# Editing a nanobody against a Vibrio DUF904 domain-containing protein

Target, a DUF904 domain-containing protein from Vibrio: MDMTVVNEAQKLTKLLDDLRLLESQFNSQLNKYAMDTSENDLKERQRNSVLESLTSSIASKKEEVKTQSQVVQNLIAKI

Starting nanobody, numbered sequentially along the chain: QVQLVESGGGLVQAGDSLRVSCAGSGFIFSDFFMGWFRQAPGKEREFVASISFTGITDYADSVRGRFTISRDNAESMMYLQMNSLKPEDTAVYYCAAINPGSSSTDGGGVKFYWGQGTQVTVSS

Computed backbone of the complex, before any changes:
Amino acid sequence: MDMTVVNEAQKLTKLLDDLRLLESQFNSQLNKYAMDTSENDLKERQRNSVLESLTSSIASKKEEVKTQSQVVQNLIAKI
Amino acid sequence: QVQLVESGGGLVQAGDSLRVSCAGSGFIFSDFFMGWFRQAPGKEREFVASISFTGITDYADSVRGRFTISRDNAESMMYLQMNSLKPEDTAVYYCAAINPGSSSTDGGGVKFYWGQGTQVTVSS
């Protein structure tokens, strides 16, 4: 087996694990939604900032996964 | 625009099961985190369950092990299977769609979209 294909597939697995961790973290922040009745504009802005940061990280990680998936697919096609 | 329509609520007895559904339209369903929230009279709306676009789920402790969230992206449907229902599960259940993956270029923050709710009543 070409070790290059194996190494790139292992990188893809790591990226997928990273993405799933970010999704789990986003789910956890949703779990807190009902606790904040928005009585304080600062608290609401802090919650929104955390969710926006996770949203940005998820979008970035999705793109990394897409790119690495193409790398692996291109290597497989050469076999 | 984003539309969410819940259905399947009703009156059941303690120990029964019930499945509520949420139909989404006007958005790319598979791009959104989906969730169920509930609100009992005189109480704040509370989280019940959520499911990411790759299928990762989370549950409130009060429903873990009894409720199962699922989604069908091809049909733009989300479901909540509620088993071993208790009187304290009585509430209006709301479907939610949350956009987690877009740039926040509109300056509005993370956007939550809500359905109208479906009533679930559990009598003893």

All structures and binding changes described here are computational predictions, and none has been checked by experiment.

## CDR3 and the surface around target E23 and F26

The first mutant carries V110M in the nanobody's CDR3, where the valine rests against target L51 and E52. Predicted affinity is essentially unchanged, so the starting design remains the current lead.

The methionine keeps L51 and reaches target F26, but leaves E52. Elsewhere, binder G109 loses its backbone hydrogen bond to E52, and binder F53 loses contact with target K62. The longer side chain seems to trade some contacts for others of similar value.

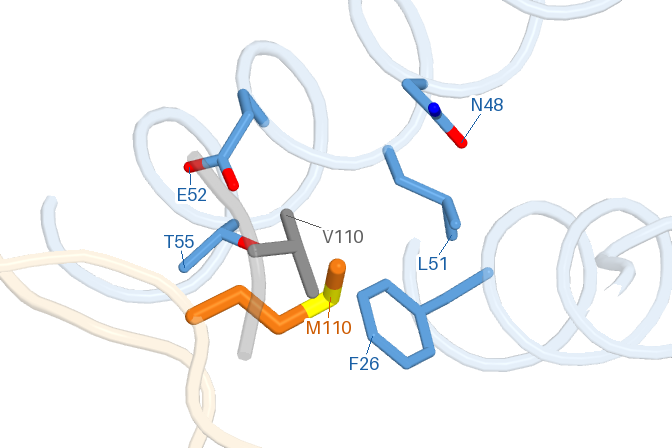
V110M beside target F26, L51 and E52, with the old side chain in gray, the new one in orange and target residues in blue. In every panel, a dashed line is a polar contact in that particular model; the discussion ignores those that don't recur across predictions.

T54P changes a CDR2 threonine that lies against target E23 and hydrogen-bonds to it through both side chain and backbone. This mutant is far less likely to bind, by the model.

No reliable complex is predicted, so there are no new contacts to inspect. Proline has neither a hydroxyl nor a backbone NH, and the probable cost is the loss of hydrogen-bond donors facing the glutamate's carboxylate.

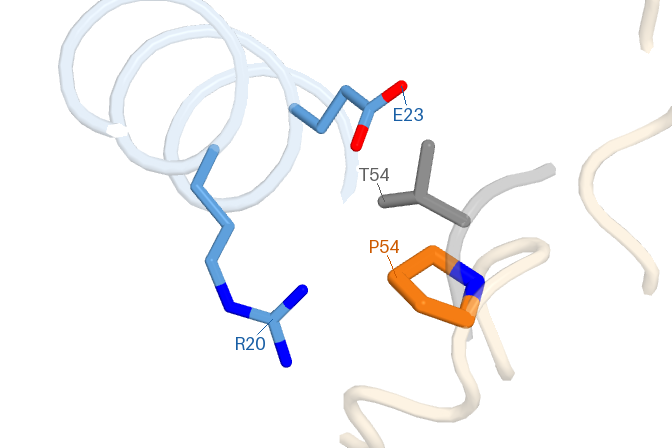
T54P with target R20 and E23.

F33L/F53L/G101A edits all three CDRs. Binder F33, in CDR1, covers target E23, F26, N27, L30 and I58, while F53, in CDR2, meets target E23, I58 and K62. G101, in CDR3, only grazes target T55 and A59. The calculation strongly disfavors the combination.

The model cannot place this mutant on the target with confidence. Leucine is hydrophobic but lacks phenylalanine's broad, flat face, so losing the two rings is a plausible cause, although the three edits cannot be judged separately.

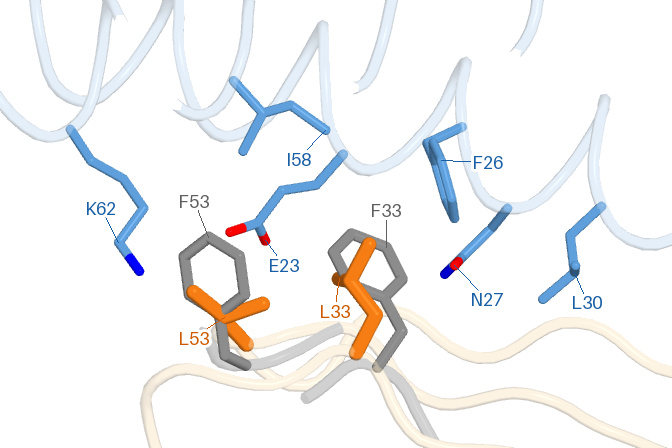
F33L and F53L among target E23, F26, N27, L30, I58 and K62.

K111P replaces a CDR3 lysine that has no lasting contact with the target. Predicted affinity increases, and this mutant becomes the current lead.

The proline makes no steady contact either, but other residues shift. Binder T54 adds side-chain and backbone hydrogen bonds to target R20, and binder P100 meets target I58, while binder F112 loses target Y33. Proline restricts the backbone, so it may hold CDR3 in a shape that seats the whole nanobody better. A residue can evidently influence an interface without being part of it.

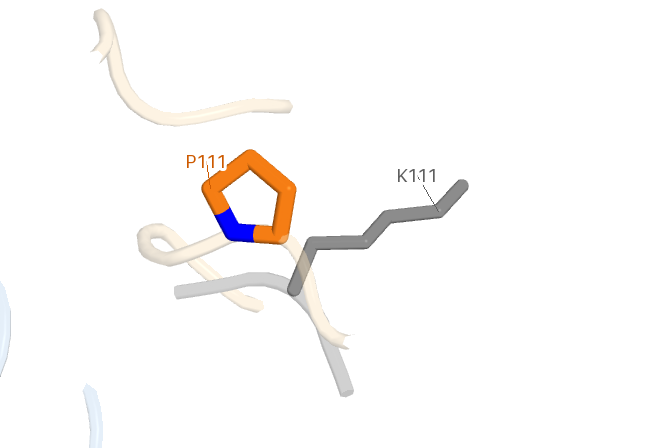
K111P, with no target residue near enough to be drawn.

The next mutant, F33H/I98L/P100S, edits three binder residues that all touch target F26. In the current lead, F33 also contacts target E23, N27 and I58, and P100 contacts target T55 and I58. I98 sits near P100 in CDR3. The result is a much poorer predicted binder.

Its position on the target is too uncertain to interpret. Histidine and serine bring polar groups to a largely hydrophobic patch, and leucine branches differently from isoleucine. Any of these could spoil the fit around F26.

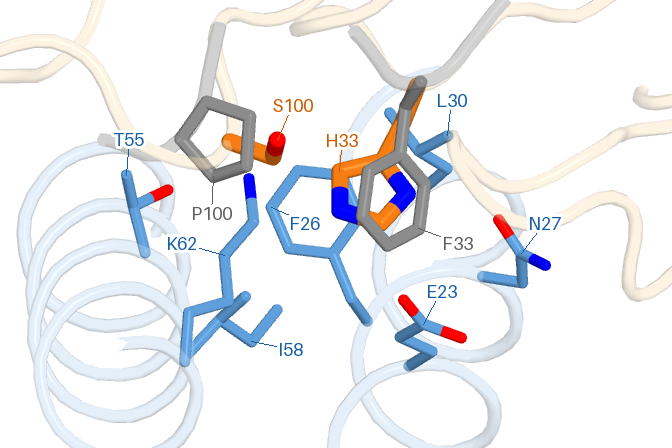
F33H and P100S with target residues including F26, T55 and I58.

F53Q changes only the CDR2 ring that lies against target E23, I58 and K62. Predicted affinity decreases sharply.

The glutamine merely brushes those residues. Its neighbor, binder T54, also loses its hydrogen bonds to target R20 and its backbone bond to E23. The ring probably both covers nonpolar surface and positions the loop for those bonds. This single edit shows that F53 matters in its own right, which the earlier triple mutant could only suggest.

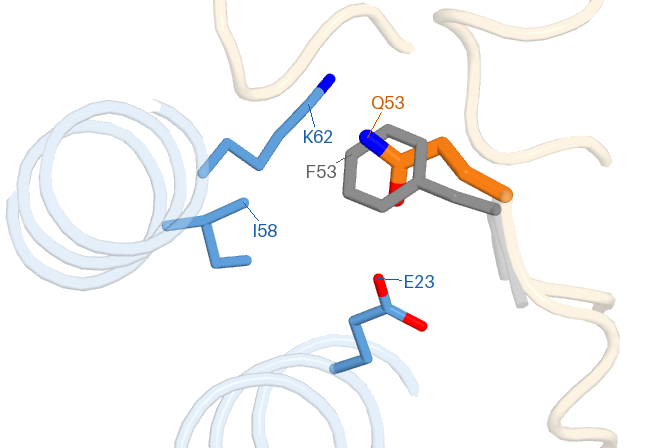
F53Q facing target E23, I58 and K62.

T54I returns to the CDR2 threonine, which in the current lead hydrogen-bonds to both target R20 and E23. The calculation disfavors this edit by a wide margin.

Again, no dependable binding mode emerges. Isoleucine keeps the backbone NH and threonine's branched shape, but puts a larger hydrocarbon group in place of the hydroxyl. Since both proline and isoleucine remove that hydroxyl, a small polar group is probably what these charged target residues need.

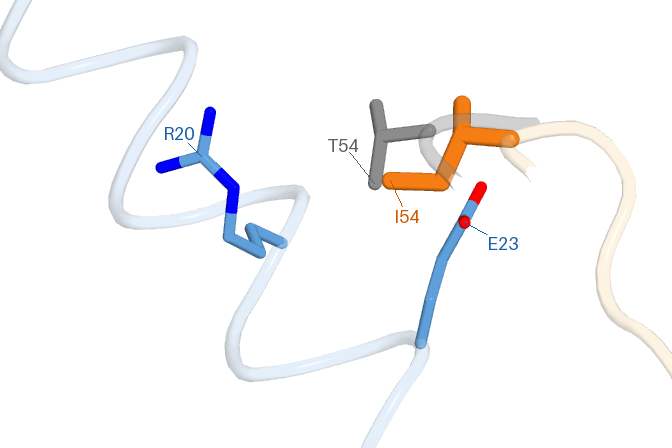
T54I next to target R20 and E23.

P100V edits the CDR3 proline that contacts target F26, T55 and I58. The mutant is more likely to bind, by the model, and takes over as the current lead, carrying K111P with it.

Valine keeps F26 and I58 and loses T55, so the contacts alone do not explain the gain. Its branched, nonpolar side chain may fit this hydrophobic patch more comfortably, or the loop may relax without the proline ring.

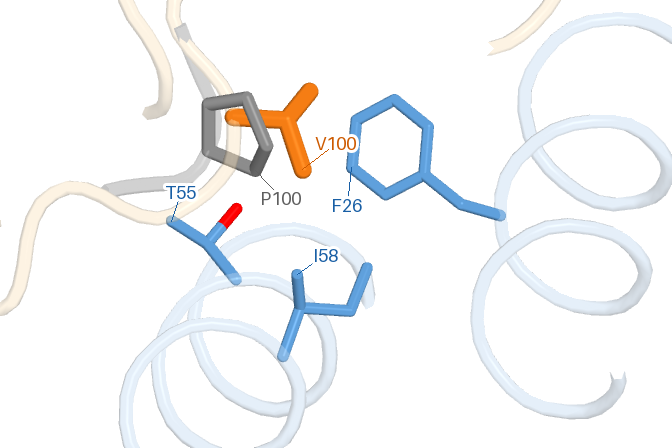
P100V with target F26, T55 and I58.

S102L changes a nearby CDR3 serine that only skims target T55 and A59. The calculation has no clear preference, and the current lead stays.

The leucine settles against A59. Binder F33 also picks up target I58, and binder S104 forms a backbone hydrogen bond to target R45. These additions bring no evident benefit, perhaps because a leucine at the rim of the interface remains largely exposed to water.

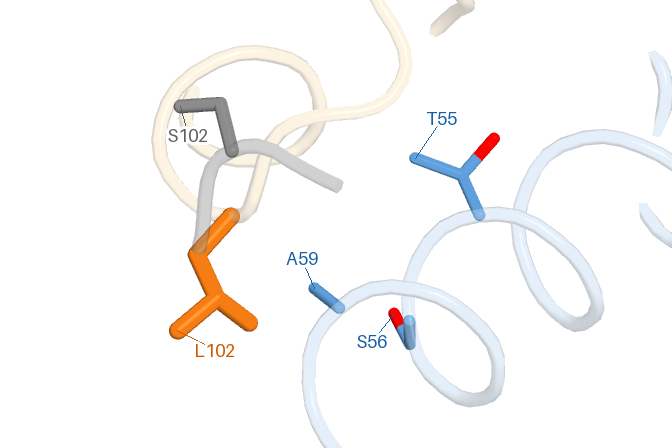
S102L beside target T55, S56 and A59.

F112A trims a ring at the end of CDR3 that rests on target L30. Predicted affinity falls steeply.

The alanine has no steady target contact, and binder V110 loses its contact with target E52. A salt bridge appears between binder D31 and target K62 but does not make up the difference. The phenylalanine probably buries hydrophobic surface and supports the adjoining part of CDR3, which a methyl group is too small to do.

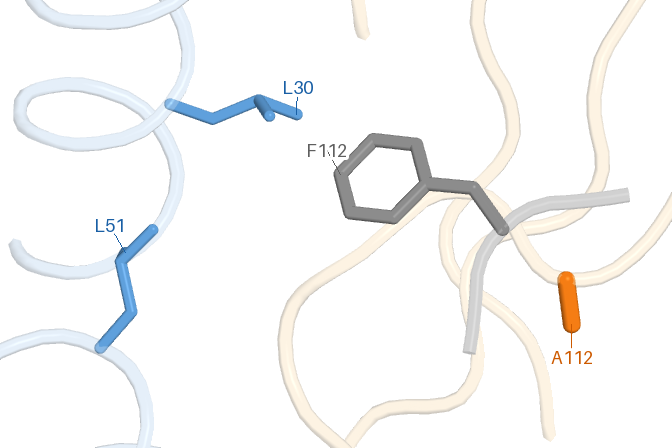
F112A with target L30 and L51.

## CDR2 beside target E23, N27 and N31

S52R replaces a CDR2 serine that sits against target E23 and hydrogen-bonds to it. By the model, the mutant is much less likely to bind.

The prediction yields no trustworthy complex. Arginine opposite glutamate might seem a natural salt bridge, but binder F33, F53 and T54 already surround E23. There is probably room for a short hydrogen-bonding side chain here and little more.

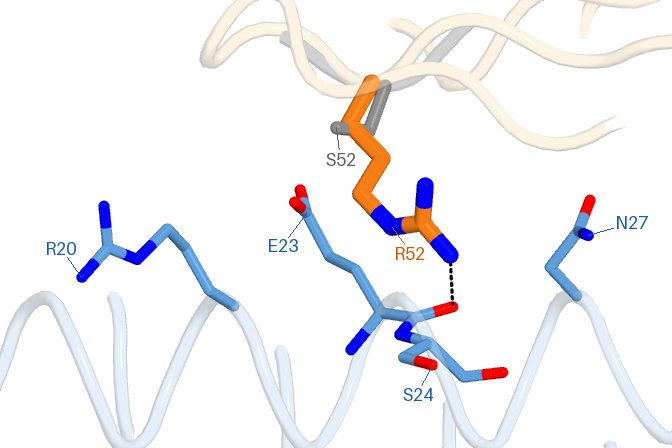
S52R among target R20, E23, S24 and N27.

Y59E edits the far end of CDR2, where the tyrosine hydrogen-bonds to target N31 through its backbone. Predicted affinity holds about level, and the edit is not carried forward.

The glutamate makes the same backbone bond. Because that bond does not use the side chain, exchanging an aromatic ring for a negative charge appears to matter little.

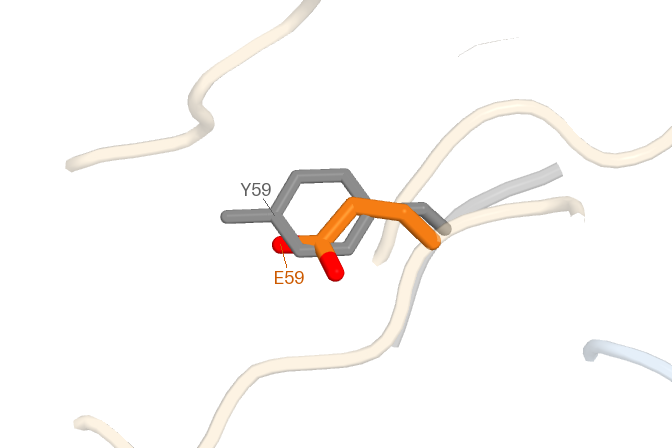
Y59E, with no target residue close enough to be shown.

Y59N puts a small, neutral amide in place of the same tyrosine, whose link to the target is that backbone bond with N31. This mutant is neither a better nor a poorer predicted binder, so the current lead is retained.

The bond to N31 again survives. Three quite different side chains give similar results, which suggests that position 59 contributes mainly through its backbone.

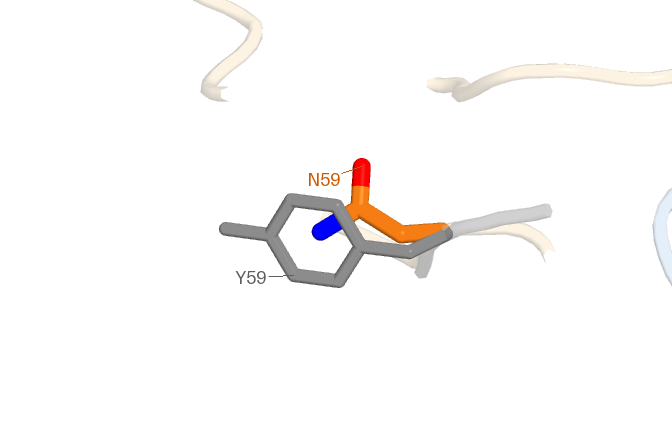
Y59N, drawn without target residues because none lies close enough.

S52G removes the side chain of the serine that touches and hydrogen-bonds to target E23. The calculation disfavors it.

Glycine hardly reaches E23. Binder F53 gains a backbone hydrogen bond to that glutamate, while binder V100 loses target I58. The penalty is milder than with arginine, which fits a tight site where removing a useful hydroxyl costs less than replacing it with a bulky group.

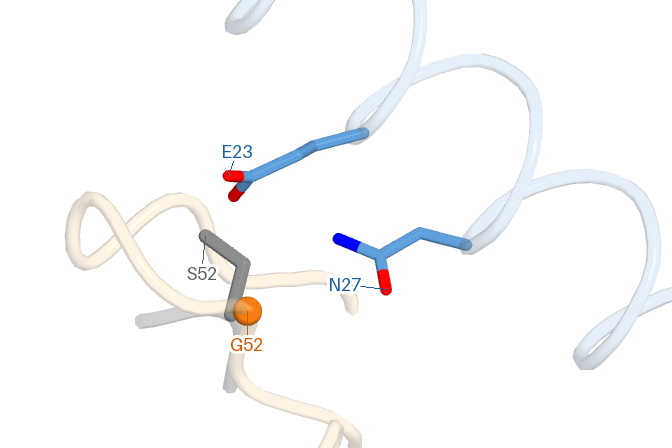
S52G with target E23 and N27.

## The CDR loops around target R20, R45 and K62

I56V/G101S/G107R combines one CDR2 edit with two in CDR3. Binder I56 lies against target R20 and S24 and makes a backbone hydrogen bond to target N27. G101 has only a glancing contact with target A59, and G107 has no steady partner. This is a better predicted binder, and all three edits pass into the current lead.

V56 keeps the isoleucine's contacts and adds target E23. S101 lightly touches T55 and A59, and R107 sits near target R45, a pairing of like charges that would normally repel. Elsewhere, binder D31 forms a salt bridge with target K62, F33 meets target I58, and S104 makes a backbone bond to R45. Binder T54 loses its backbone bond to E23, and V100 loses I58.

Valine may fit more snugly, or replacing two glycines may steady CDR3. No edit is tested alone, so none can take the credit, and the gain could even come in spite of R107.

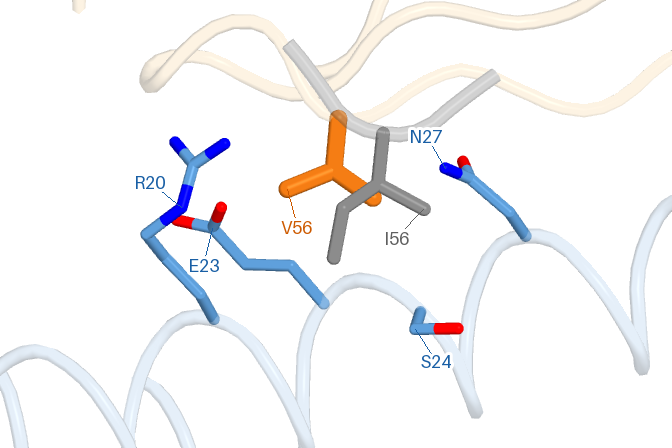
I56V with target R20, E23, S24 and N27.

S50Y/T57K/G109A enlarges three residues. In CDR2, S50 hydrogen-bonds to target N27 and T57 just grazes it. In CDR3, G109 makes backbone hydrogen bonds to target R45 and E52. Predicted affinity decreases drastically.

The model finds no convincing placement for this mutant. Tyrosine may be too large for the space beside N27, or alanine may disturb a backbone shape that depends on glycine. A contribution from the lysine cannot be excluded.

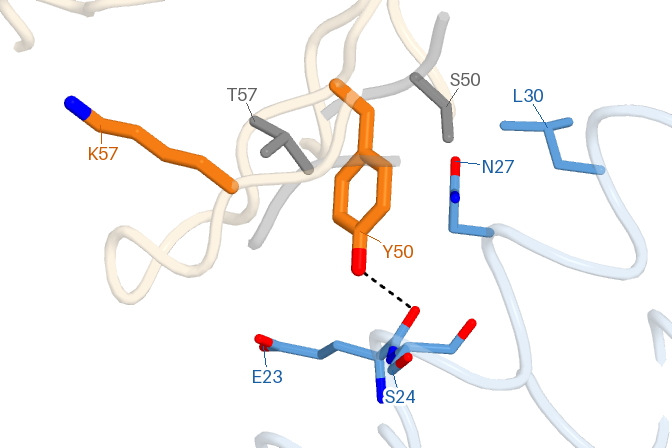
S50Y and T57K near target E23, S24, N27 and L30.

F33I/D58P/S104T makes one edit in each CDR. In the current lead, F33 contacts target E23, F26 and I58. D58 lies against target N27 and hydrogen-bonds to target N31, and S104 makes a backbone bond to target R45. The mutant is a far poorer predicted binder.

I33 retains only F26, P58 keeps N27 without the bond to N31, and T104 has no stable contact. The D31 salt bridge also goes, as do the contact of binder F53 with I58 and the side-chain bond of binder T54 to target R20. Binder E44, V100 and Y113 pick up target A34, I58 and K43, respectively, which suggests a shifted fit that does not repay the losses. Every mutant lacking F33 has fared badly, though always with other edits present.

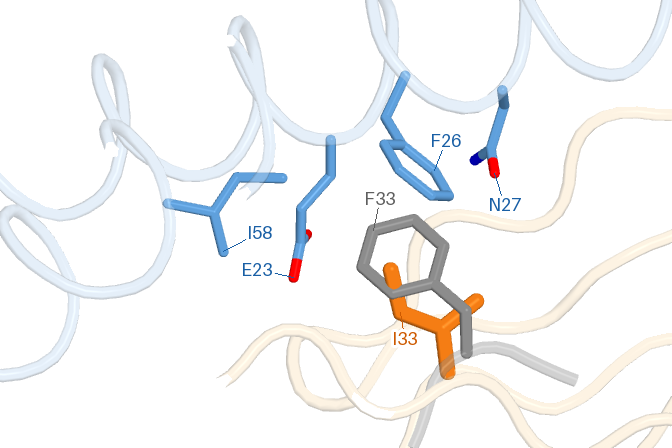
F33I among target E23, F26, N27 and I58.

D31E lengthens the CDR1 aspartate that forms the salt bridge with target K62. The mutant is about as likely to bind as the current lead, by the model, and is not adopted.

The glutamate keeps the charge but makes only faint contact with K62. The bridge therefore seems to be worth little, as is common for ion pairs exposed to water.

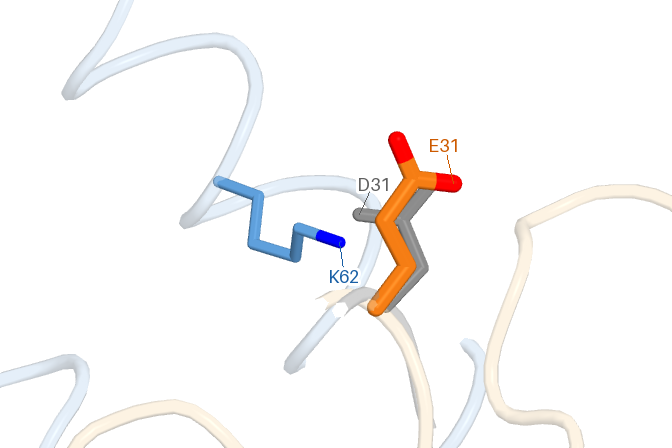
D31E opposite target K62.

V56H edits the CDR2 valine that nestles against target R20, E23 and S24 and makes a backbone hydrogen bond to target N27. Predicted affinity decreases, and the current lead stands.

Histidine keeps the backbone bond but loses the side-chain contacts, and binder T54 loses its hydrogen bonds to R20. Both isoleucine and valine fit here, so a branched aliphatic group probably suits this stretch of helix better than a polar ring does.

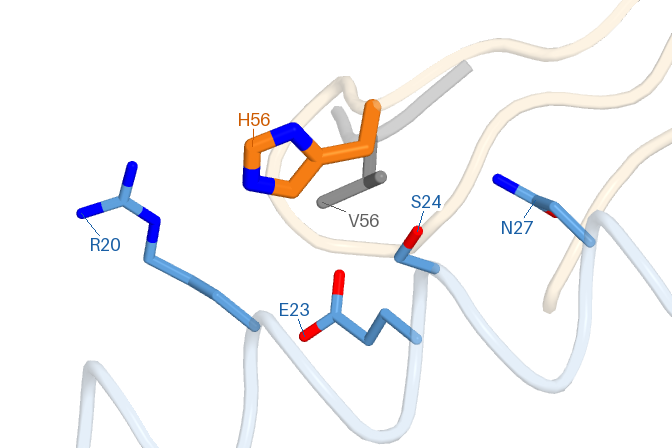
V56H beside target R20, E23, S24 and N27.

## The whole interface

The best design carries I56V/P100V/G101S/G107R/K111P. It is a far better predicted binder than the starting nanobody, and its interface is modelled with confidence.

Final sequence: QVQLVESGGGLVQAGDSLRVSCAGSGFIFSDFFMGWFRQAPGKEREFVASISFTGVTDYADSVRGRFTISRDNAESMMYLQMNSLKPEDTAVYYCAAINVSSSSTDRGGVPFYWGQGTQVTVSS

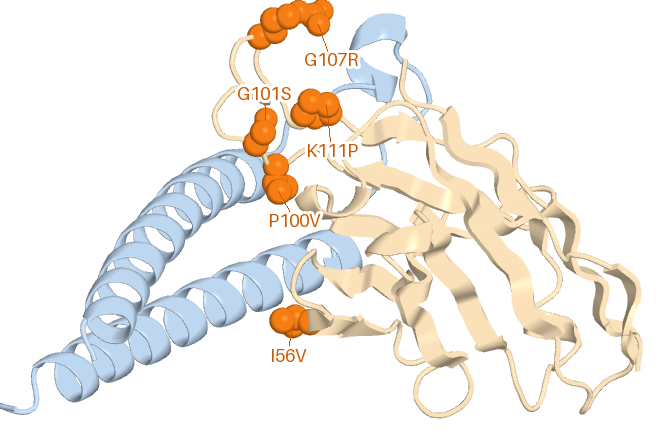
The final complex, with the target in pale blue, the nanobody in pale orange and the side chains that differ from the start as orange spheres.

The predictions favor a binder that covers the hydrophobic surface formed by target F26, L30 and I58. Aromatic rings at binder positions 53 and 112 are each supported by a single edit, and the ring at 33 only by combined edits. I98 and V100 add nonpolar contacts with F26, with valine preferred to proline at 100.

Around target R20, E23 and S24, the calculation favors compact side chains: hydroxyls at binder S52 and T54, and a branched aliphatic residue at 56. Binder S50 and D58 hydrogen-bond to target N27 and N31 and look worth keeping, although neither is tested alone. CDR3 holds target E44, R45, Q46 and E52 largely through backbone hydrogen bonds, and proline at 111 is favored, possibly because it shapes that loop.

Binder positions 31, 59, 102 and 110 accept the edits tried with little predicted change. The edits to avoid, by the model, are those that remove the central aromatic rings, strip the hydroxyls facing E23, or put bulky polar side chains at positions 52 and 56.